# Binder replacements against the ribonuclease P protein component

The target is the ribonuclease P protein component from Sulfuriferula.

Target sequence: MNIRYTFPRSCRLLKTDEYSSVFNFRCGKTGQYLNIYAKPNIENSSARLGIVVGKKQLRTAVARNLAKRVVRDMFRLHRNELPNLDYIVRINKPFTKDESNVVRNELILLFKKSKRCLDS

Starting binder sequence: MSERERERREEARRNREALLDVILAQKYGEGGPVPPNVERAFEELVNAPPEEIEPAIARASEAANADLSEAERERRYEEMRRNVLAVSRQ

Backbone model:
């Protein structure tokens, strides 16, 4: 009943050091549209998310905003199920609104695969 | 060079590129115009061979932070160096 599907600022990676720390952990999984990286986060009570949209890969604001919205929505909806990992999702390939469901399904699979990063 | 070493270098390069995308987005905005000299220096850093990474960090920091005070340039350089070296190590 009181499950929250929110995306507060405390669940976001903000600083360069935070992104670097996740990348340095060297635990990444590759999909068709996305890469996900994850690092155990023992100092926080919940999963956190950072999103990387490269200018080369996503040249228009429409493409970047759509990609971020899809990733944030999926993180928000699954946040209470995710282990305490810091996640980075990198968008490697633009997609259209019609392709969004394929990308959402890919992200679900990548979240599942990234649970292995708890054992690294 | 073995296949495993090549894979490690490619992973480090991808991680450097992603980290630098974060830095550029924070400084210039997502998709914002990046000064050509900064763009060039960051591209060199993304693609630098291991022995050139440190000099490339210095050039990228100098290009991006030229308009800051000496104290701020030093802080930004150290932050960038620390983070880029961390993701480049293997």

All structures and effects on binding described here are computed predictions, not measurements.

## Trial 1: E79D

The replacement E79D, in binder helix 4, is expected to leave affinity about the same as in the starting design, which serves as the reference (the best design so far). Binder E79 lies near target D17, another negative charge, whereas the shorter aspartate has no lasting contact with the target. Like charges repel, but separating this pair seems to matter little, and E79 stays.

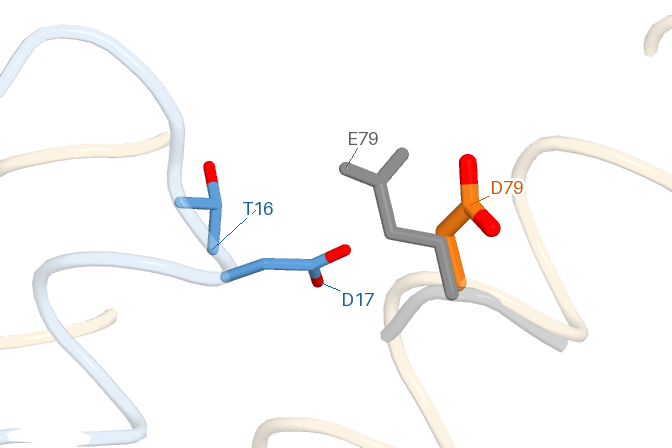
E79D beside target T16 and D17, with the old side chain in gray, the new one in orange and target residues in blue. These views use one predicted model apiece and draw its polar contacts as dashes; the text follows the consensus of the predictions, so the two can differ.

## Trial 2: G32V

With G32V in a loop, the binder is predicted to bind about as tightly as the reference. The glycine's backbone hydrogen bond to target K55 disappears, as do backbone bonds linking binder N83 to target S20 and binder A86 to target R26. These bonds appear dispensable here, but valine adds no contact and is not adopted.

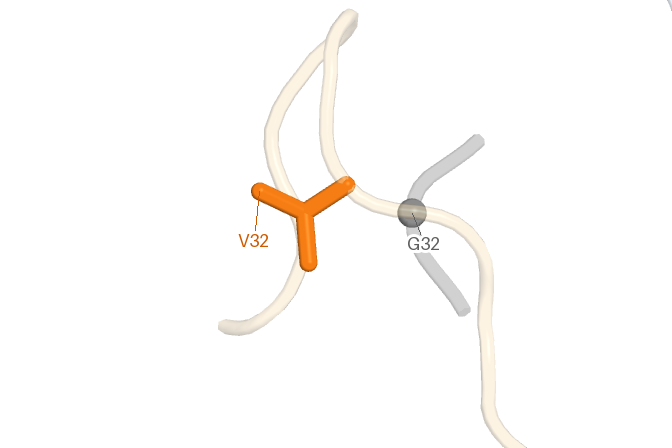
G32V, with no target residue near enough to be drawn.

## Trial 3: E43N/E79D/R82Y/N83Q

The combination E43N/E79D/R82Y/N83Q is expected to reduce affinity and is dropped. In binder helix 2, N43 makes a hydrogen bond to target K56 in place of a salt bridge. In helix 4, D79 and Y82 both leave target D17, which costs the salt bridge from R82. Binder Q83 still rests against target T16 and S20 but lacks the asparagine's hydrogen bonds, and binder N15 loses touch with target F23. The thinner polar network may be responsible, although no single replacement can be blamed.

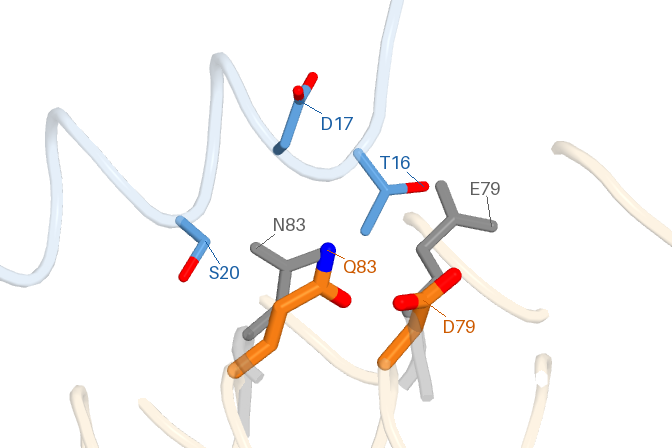
N83Q and E79D near target T16, D17 and S20.

## Trial 4: N15D/V22P/E74R/N83H

A binder carrying N15D/V22P/E74R/N83H is predicted to bind far more weakly, so the reference stands. In the reference, N15 and V22 of binder helix 1 lie against target F23 and Y19, respectively. In helix 4, N83 bonds to target D17 and S20, while E74 has no regular partner. The variant cannot be placed reliably on the target, so its contacts are unknown. Proline lacks the backbone NH that a helix needs, making V22P a plausible but unproven cause.

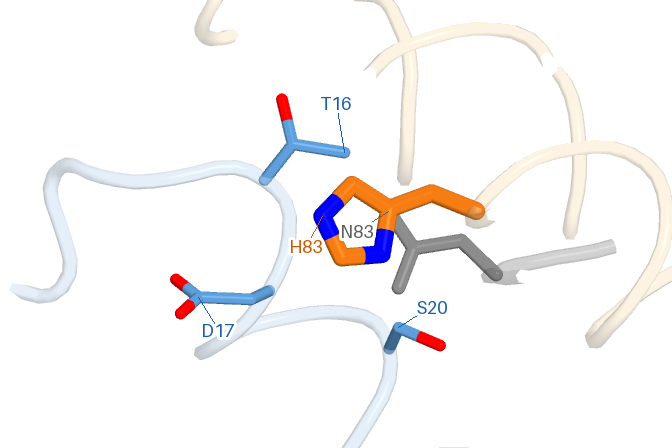
N83H with target T16, D17 and S20.

## Trial 5: E43Q

E43Q, in binder helix 2, leaves predicted affinity essentially unchanged. Glutamine has roughly the shape of glutamate without its charge, and the salt bridge to target K56 fades to a glancing contact. That bridge probably contributes little, as is common when water competes for both partners. The reference keeps E43.

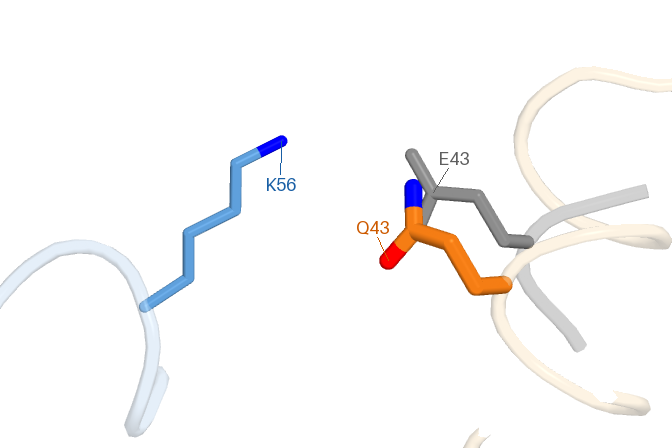
E43Q beside target K56.

## Trial 6: E43D

No appreciable change in affinity is expected from E43D. Aspartate retains the negative charge on a shorter side chain and still forms the salt bridge with target K56. This binder position seems to tolerate changes in either length or charge, and the replacement is not carried forward.

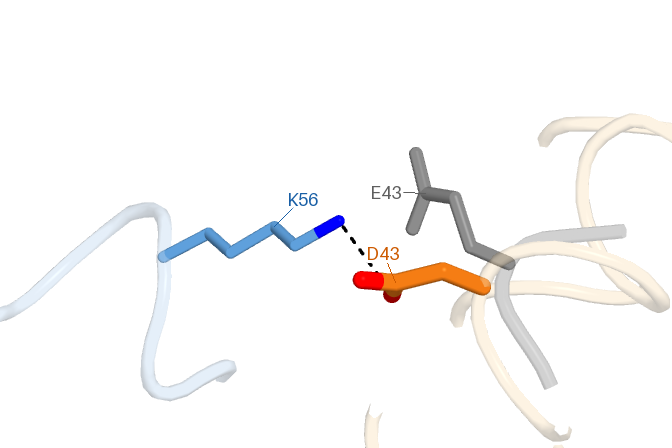
E43D beside target K56.

## Trial 7: A86L

A86L, in binder helix 4, is expected to enhance affinity. The alanine takes part through a backbone hydrogen bond to target R26, whereas leucine lays its side chain against S20 and N24 on a target helix. Those residues are polar, but their carbon atoms still offer a surface for a larger side chain to cover. The added packing appears to outweigh the loss of the R26 bond and of the backbone bond between binder N83 and target S20. This design becomes the reference.

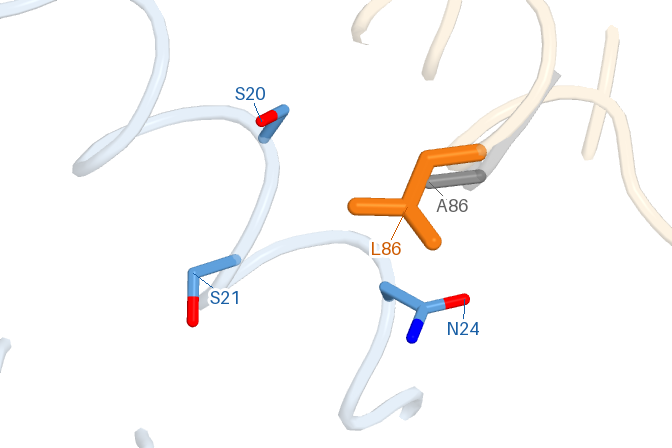
A86L with target S20, S21 and N24.

## Trial 8: L19M/V22P/N83H/L86A

Together, L19M/V22P/N83H/L86A are expected to reduce affinity greatly, and none is kept. All four binder positions face the same target helix: L19 meets target T16 and S20, V22 meets Y19, N83 bonds to D17 and S20, and L86 covers S20 and N24. No dependable arrangement of the new complex emerges. Undoing the leucine at 86 probably hurts, and proline may distort helix 1, but the contributions cannot be separated.

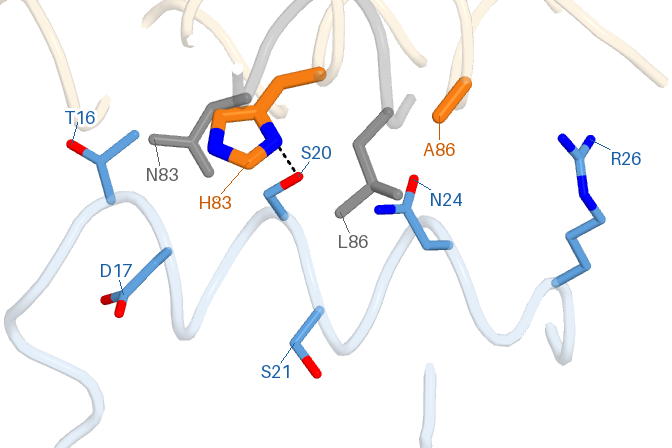
N83H and L86A among target T16, D17, S20, S21, N24 and R26.

## Trial 9: R14E/D21H/V22Y/V87M

The R14E/D21H/V22Y/V87M variant is predicted to bind much more weakly and is set aside. In helix 1 of the reference, R14 has a backbone hydrogen bond to target R90, D21 touches target G54, and V22 touches target Y19. V87, in binder helix 4, sits against target S20 and F23. Bulkier side chains at 21, 22 and 87 might crowd these surfaces, but the variant's placement is too uncertain to show it.

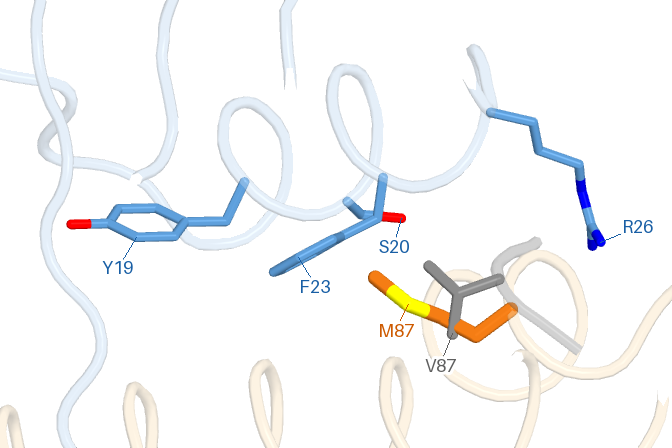
V87M with target Y19, S20, F23 and R26.

## Trial 10: V22N

On its own, V22N in binder helix 1 is expected to reduce affinity sharply. Asparagine still lies against target Y19, but other contacts vanish: binder D21 with target G54, the hydrogen bond from binder Q26 to target T16, and binder E30 with target V53. A polar amide is costly to bury without hydrogen-bond partners, so valine probably suits the aromatic ring better and helps seat the surrounding residues. V22 is retained.

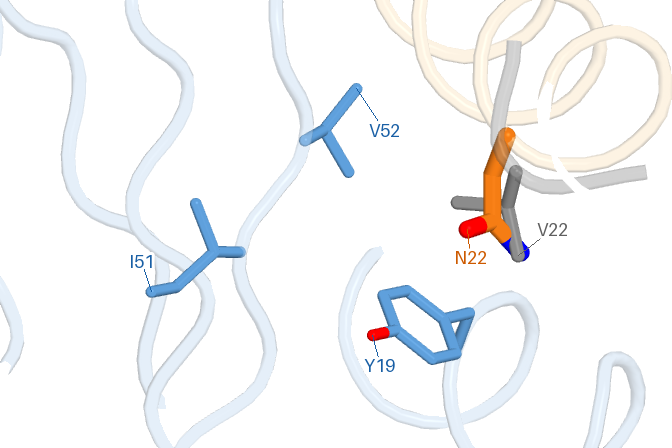
V22N near target Y19, I51 and V52.

## Trial 11: R82Y

With R82Y in helix 4, the binder is predicted to bind about as well as the reference. Tyrosine gives up the salt bridge to target D17 and finds no other partner. Binder N83 also loses its hydrogen bond to D17, while the repulsive approach of binder E79 ends. Either these effects offset one another or the D17 contacts are worth little. R82 stays.

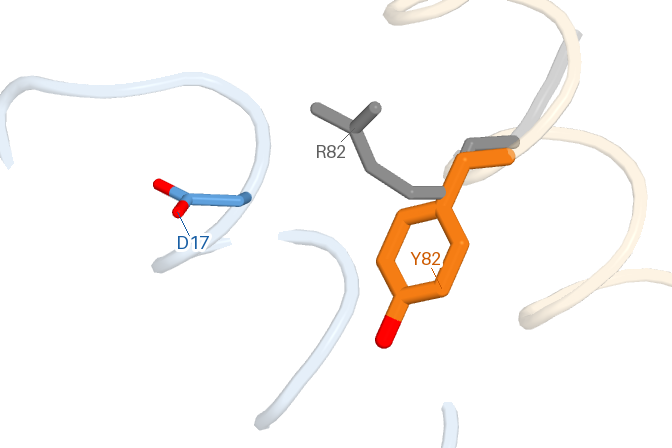
R82Y beside target D17.

## Trial 12: N83L

Much weaker binding is predicted for N83L, in binder helix 4. Leucine resembles asparagine in size and still touches target T16 and D17, but its side chain cannot hydrogen-bond to D17 or S20. The effects spread: binder L19 leaves target T16, binder L86 leaves target S20, and binder R14 loses its backbone bond to target R90. New contacts from binder V22 to target T16 and V52 do not compensate. The small amide seems to help position the binder, and the reference keeps it.

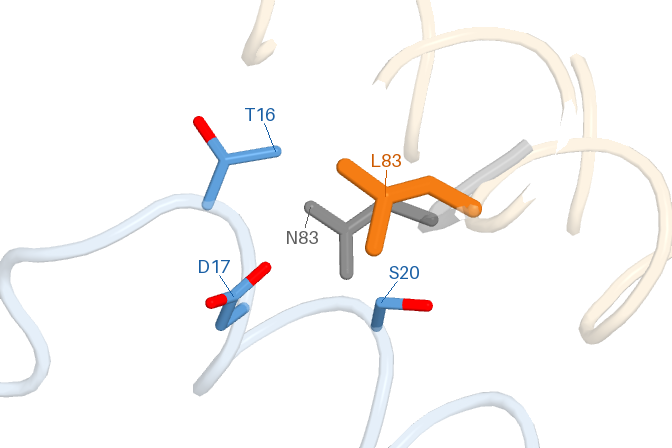
N83L with target T16, D17 and S20.

## Trial 13: Q26H

Q26H, in binder helix 1, is expected to have little effect on affinity. Glutamine hydrogen-bonds to target T16 and to the backbone of target L14, while histidine preserves only the L14 bond. The polar ring appears to be an adequate substitute, but the reference remains unchanged.

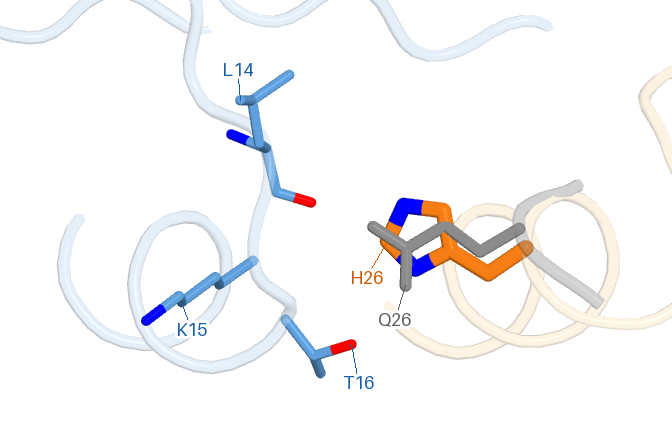
Q26H near target L14, K15 and T16.

## Trial 14: E30D

The loop replacement E30D gives a binder that is predicted to bind more tightly. Glutamate lies against target V53 and K68 and forms a salt bridge with K68. Aspartate gives up that packing but pairs with both R64 and K68, about a turn apart on a target helix. Since the charge is the same, the gain probably comes from placing it better between these positive side chains. D30 joins L86 in the reference.

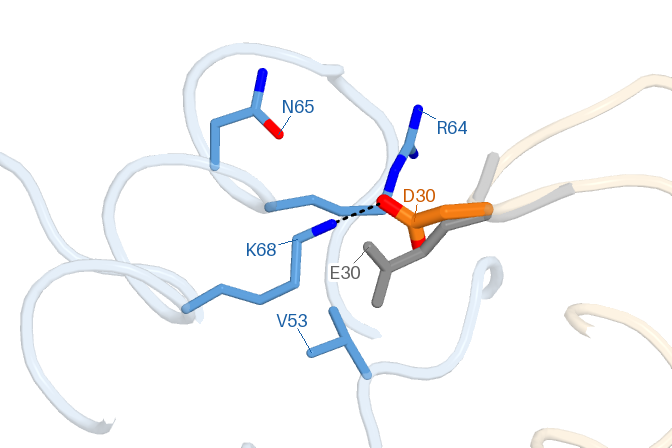
E30D with target V53, R64, N65 and K68.

## Trial 15: R14Q/D21E/Q26H/A64K

R14Q/D21E/Q26H/A64K is expected to enhance affinity, and all four replacements enter the reference. In binder helix 1, D21 only touches target G54, whereas the longer E21 also reaches target V52, hydrogen-bonds to the backbone of K55 and forms a salt bridge with R90. Binder Q14 preserves the backbone bond to target R90, and H26 here keeps the bonds to target L14 and T16. Position 64, in binder helix 3, has no lasting contact before or after. The contacts point to D21E as the likeliest contributor, but the trial does not isolate it.

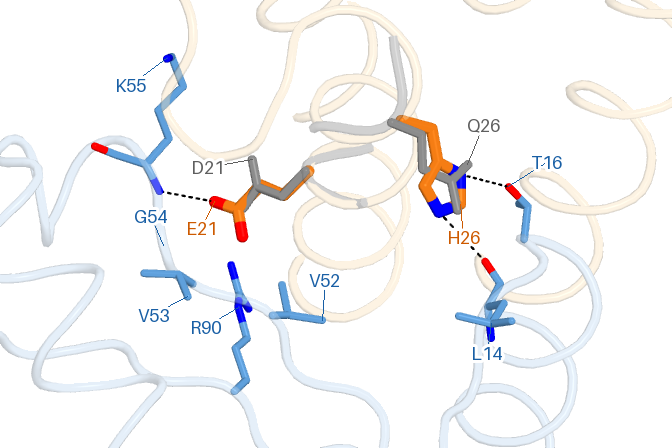
D21E and Q26H among target L14, T16, V52, V53, G54, K55 and R90.

## Trial 16: A18M/E21L/G32Q/R89N

With A18M/E21L/G32Q/R89N, the binder is predicted to bind more weakly, and the reference stands. In helix 1, M18 adds target Y37 and V52 to the alanine's contacts with F23 and R90. Binder L21, however, touches only target V52, losing G54 and the polar links to K55 and R90. In the binder's loops, Q32 retains the backbone bond to target K55, while N89 loses the arginine's bonds to target N24 and R26. Binder Q14 also loses its bond to target R90, and binder V87 leaves target F23. Extra nonpolar contact apparently fails to repay these losses, though the share of each replacement is unknown.

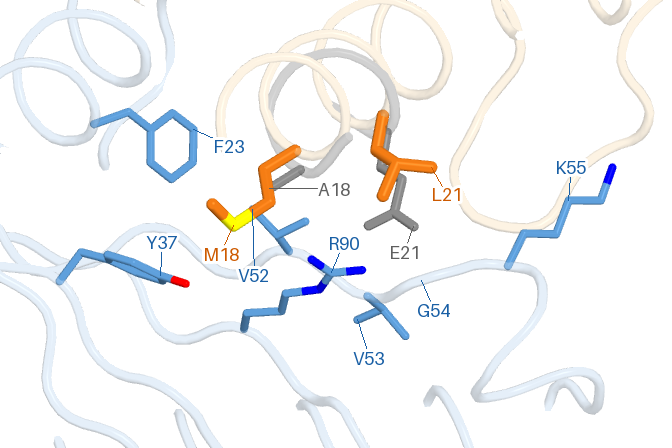
E21L and A18M among target F23, Y37, V52, V53, G54, K55 and R90.

## Trial 17: E7R

Predicted affinity holds steady with E7R, early in binder helix 1. Neither glutamate nor arginine engages the target consistently, which probably explains why even a charge reversal goes unnoticed. The replacement is not kept.

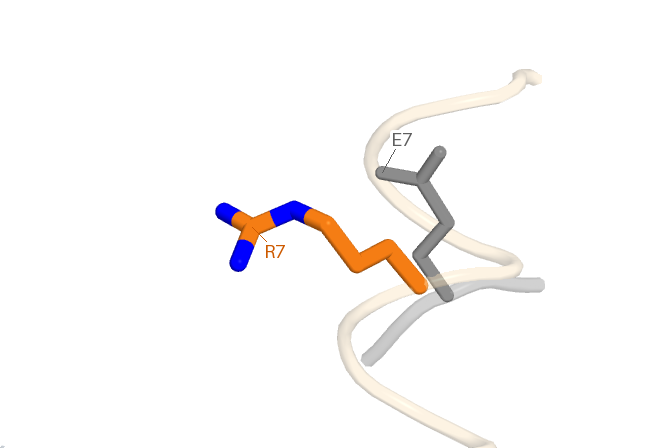
E7R, with no target residue close enough to appear.

## Trial 18: H26Q

H26Q restores the original residue in binder helix 1 and is expected to leave affinity much as it is. Glutamine makes the same hydrogen bonds to target L14 and T16, and binder D30 gains some packing against target K68. The swap is now neutral in both directions, suggesting that the gain in trial 15 owes little to histidine. H26 remains in the reference.

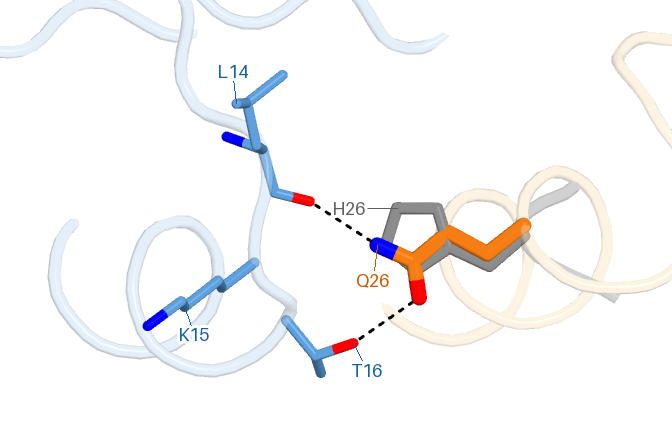
H26Q near target L14, K15 and T16.

## Trial 19: N83H

N83H alone, in binder helix 4, is expected to reduce affinity and is not adopted. Histidine still touches target T16, D17 and S20 and bonds to S20, but loses the hydrogen bond to D17. That bond also disappears in trial 11 without a net penalty, so it is unlikely to be the whole explanation. As with N83L, binder L19 leaves target T16 and binder L86 leaves target S20, which suggests that a poor fit at 83 unsettles the neighboring packing.

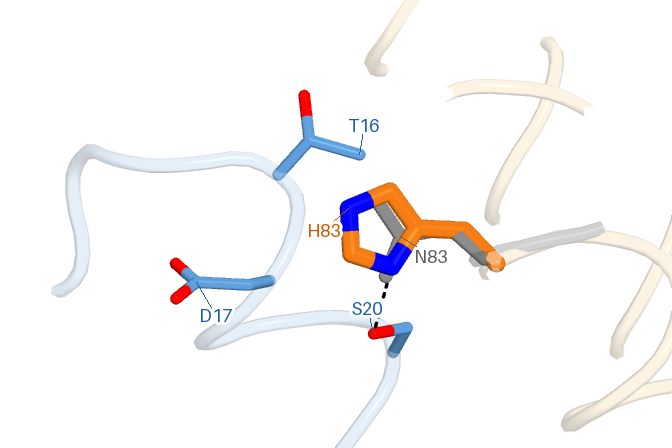
N83H beside target T16, D17 and S20.

## The final design

The best design overall is the reference from trial 15, carrying R14Q/D21E/Q26H/E30D/A64K/A86L. It is predicted to bind far more tightly than the starting binder, and its interface is modelled with confidence.

Final binder sequence: MSERERERREEARQNREALLEVILAHKYGDGGPVPPNVERAFEELVNAPPEEIEPAIARASEAKNADLSEAERERRYEEMRRNVLLVSRQ

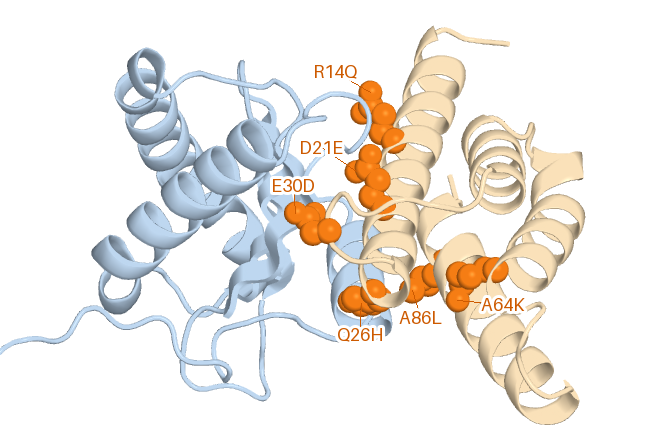
The whole final complex, with the target in pale blue, the binder in pale orange and side chains that differ from the start as orange spheres.

## What this target wants from a binder

The predictions favor a close fit of binder helices 1 and 4 against the target helix that includes T16 through N24. The clearest preferences are a compact nonpolar valine at binder position 22 against target Y19, a small hydrogen-bonding asparagine at 83 beside target D17 and S20, and a leucine at 86 covering target S20 and N24. Binder A18, L19, I23 and V87 supply the surrounding nonpolar contacts, although none is tested alone.

They also favor acidic side chains of suitable reach: aspartate at binder position 30 for target R64 and K68 and, less certainly, glutamate at 21 for target R90 and the K55 backbone. Binder position 26 accepts glutamine or histidine, and the single replacements tried at 7, 32, 43, 79 and 82 make little predicted difference, even when a salt bridge is lost.

The predictions argue against asparagine at binder position 22 and against leucine or histidine at 83. Proline within helix 1 and loss of the acid at 21 also look unfavorable, though that evidence comes only from combined replacements.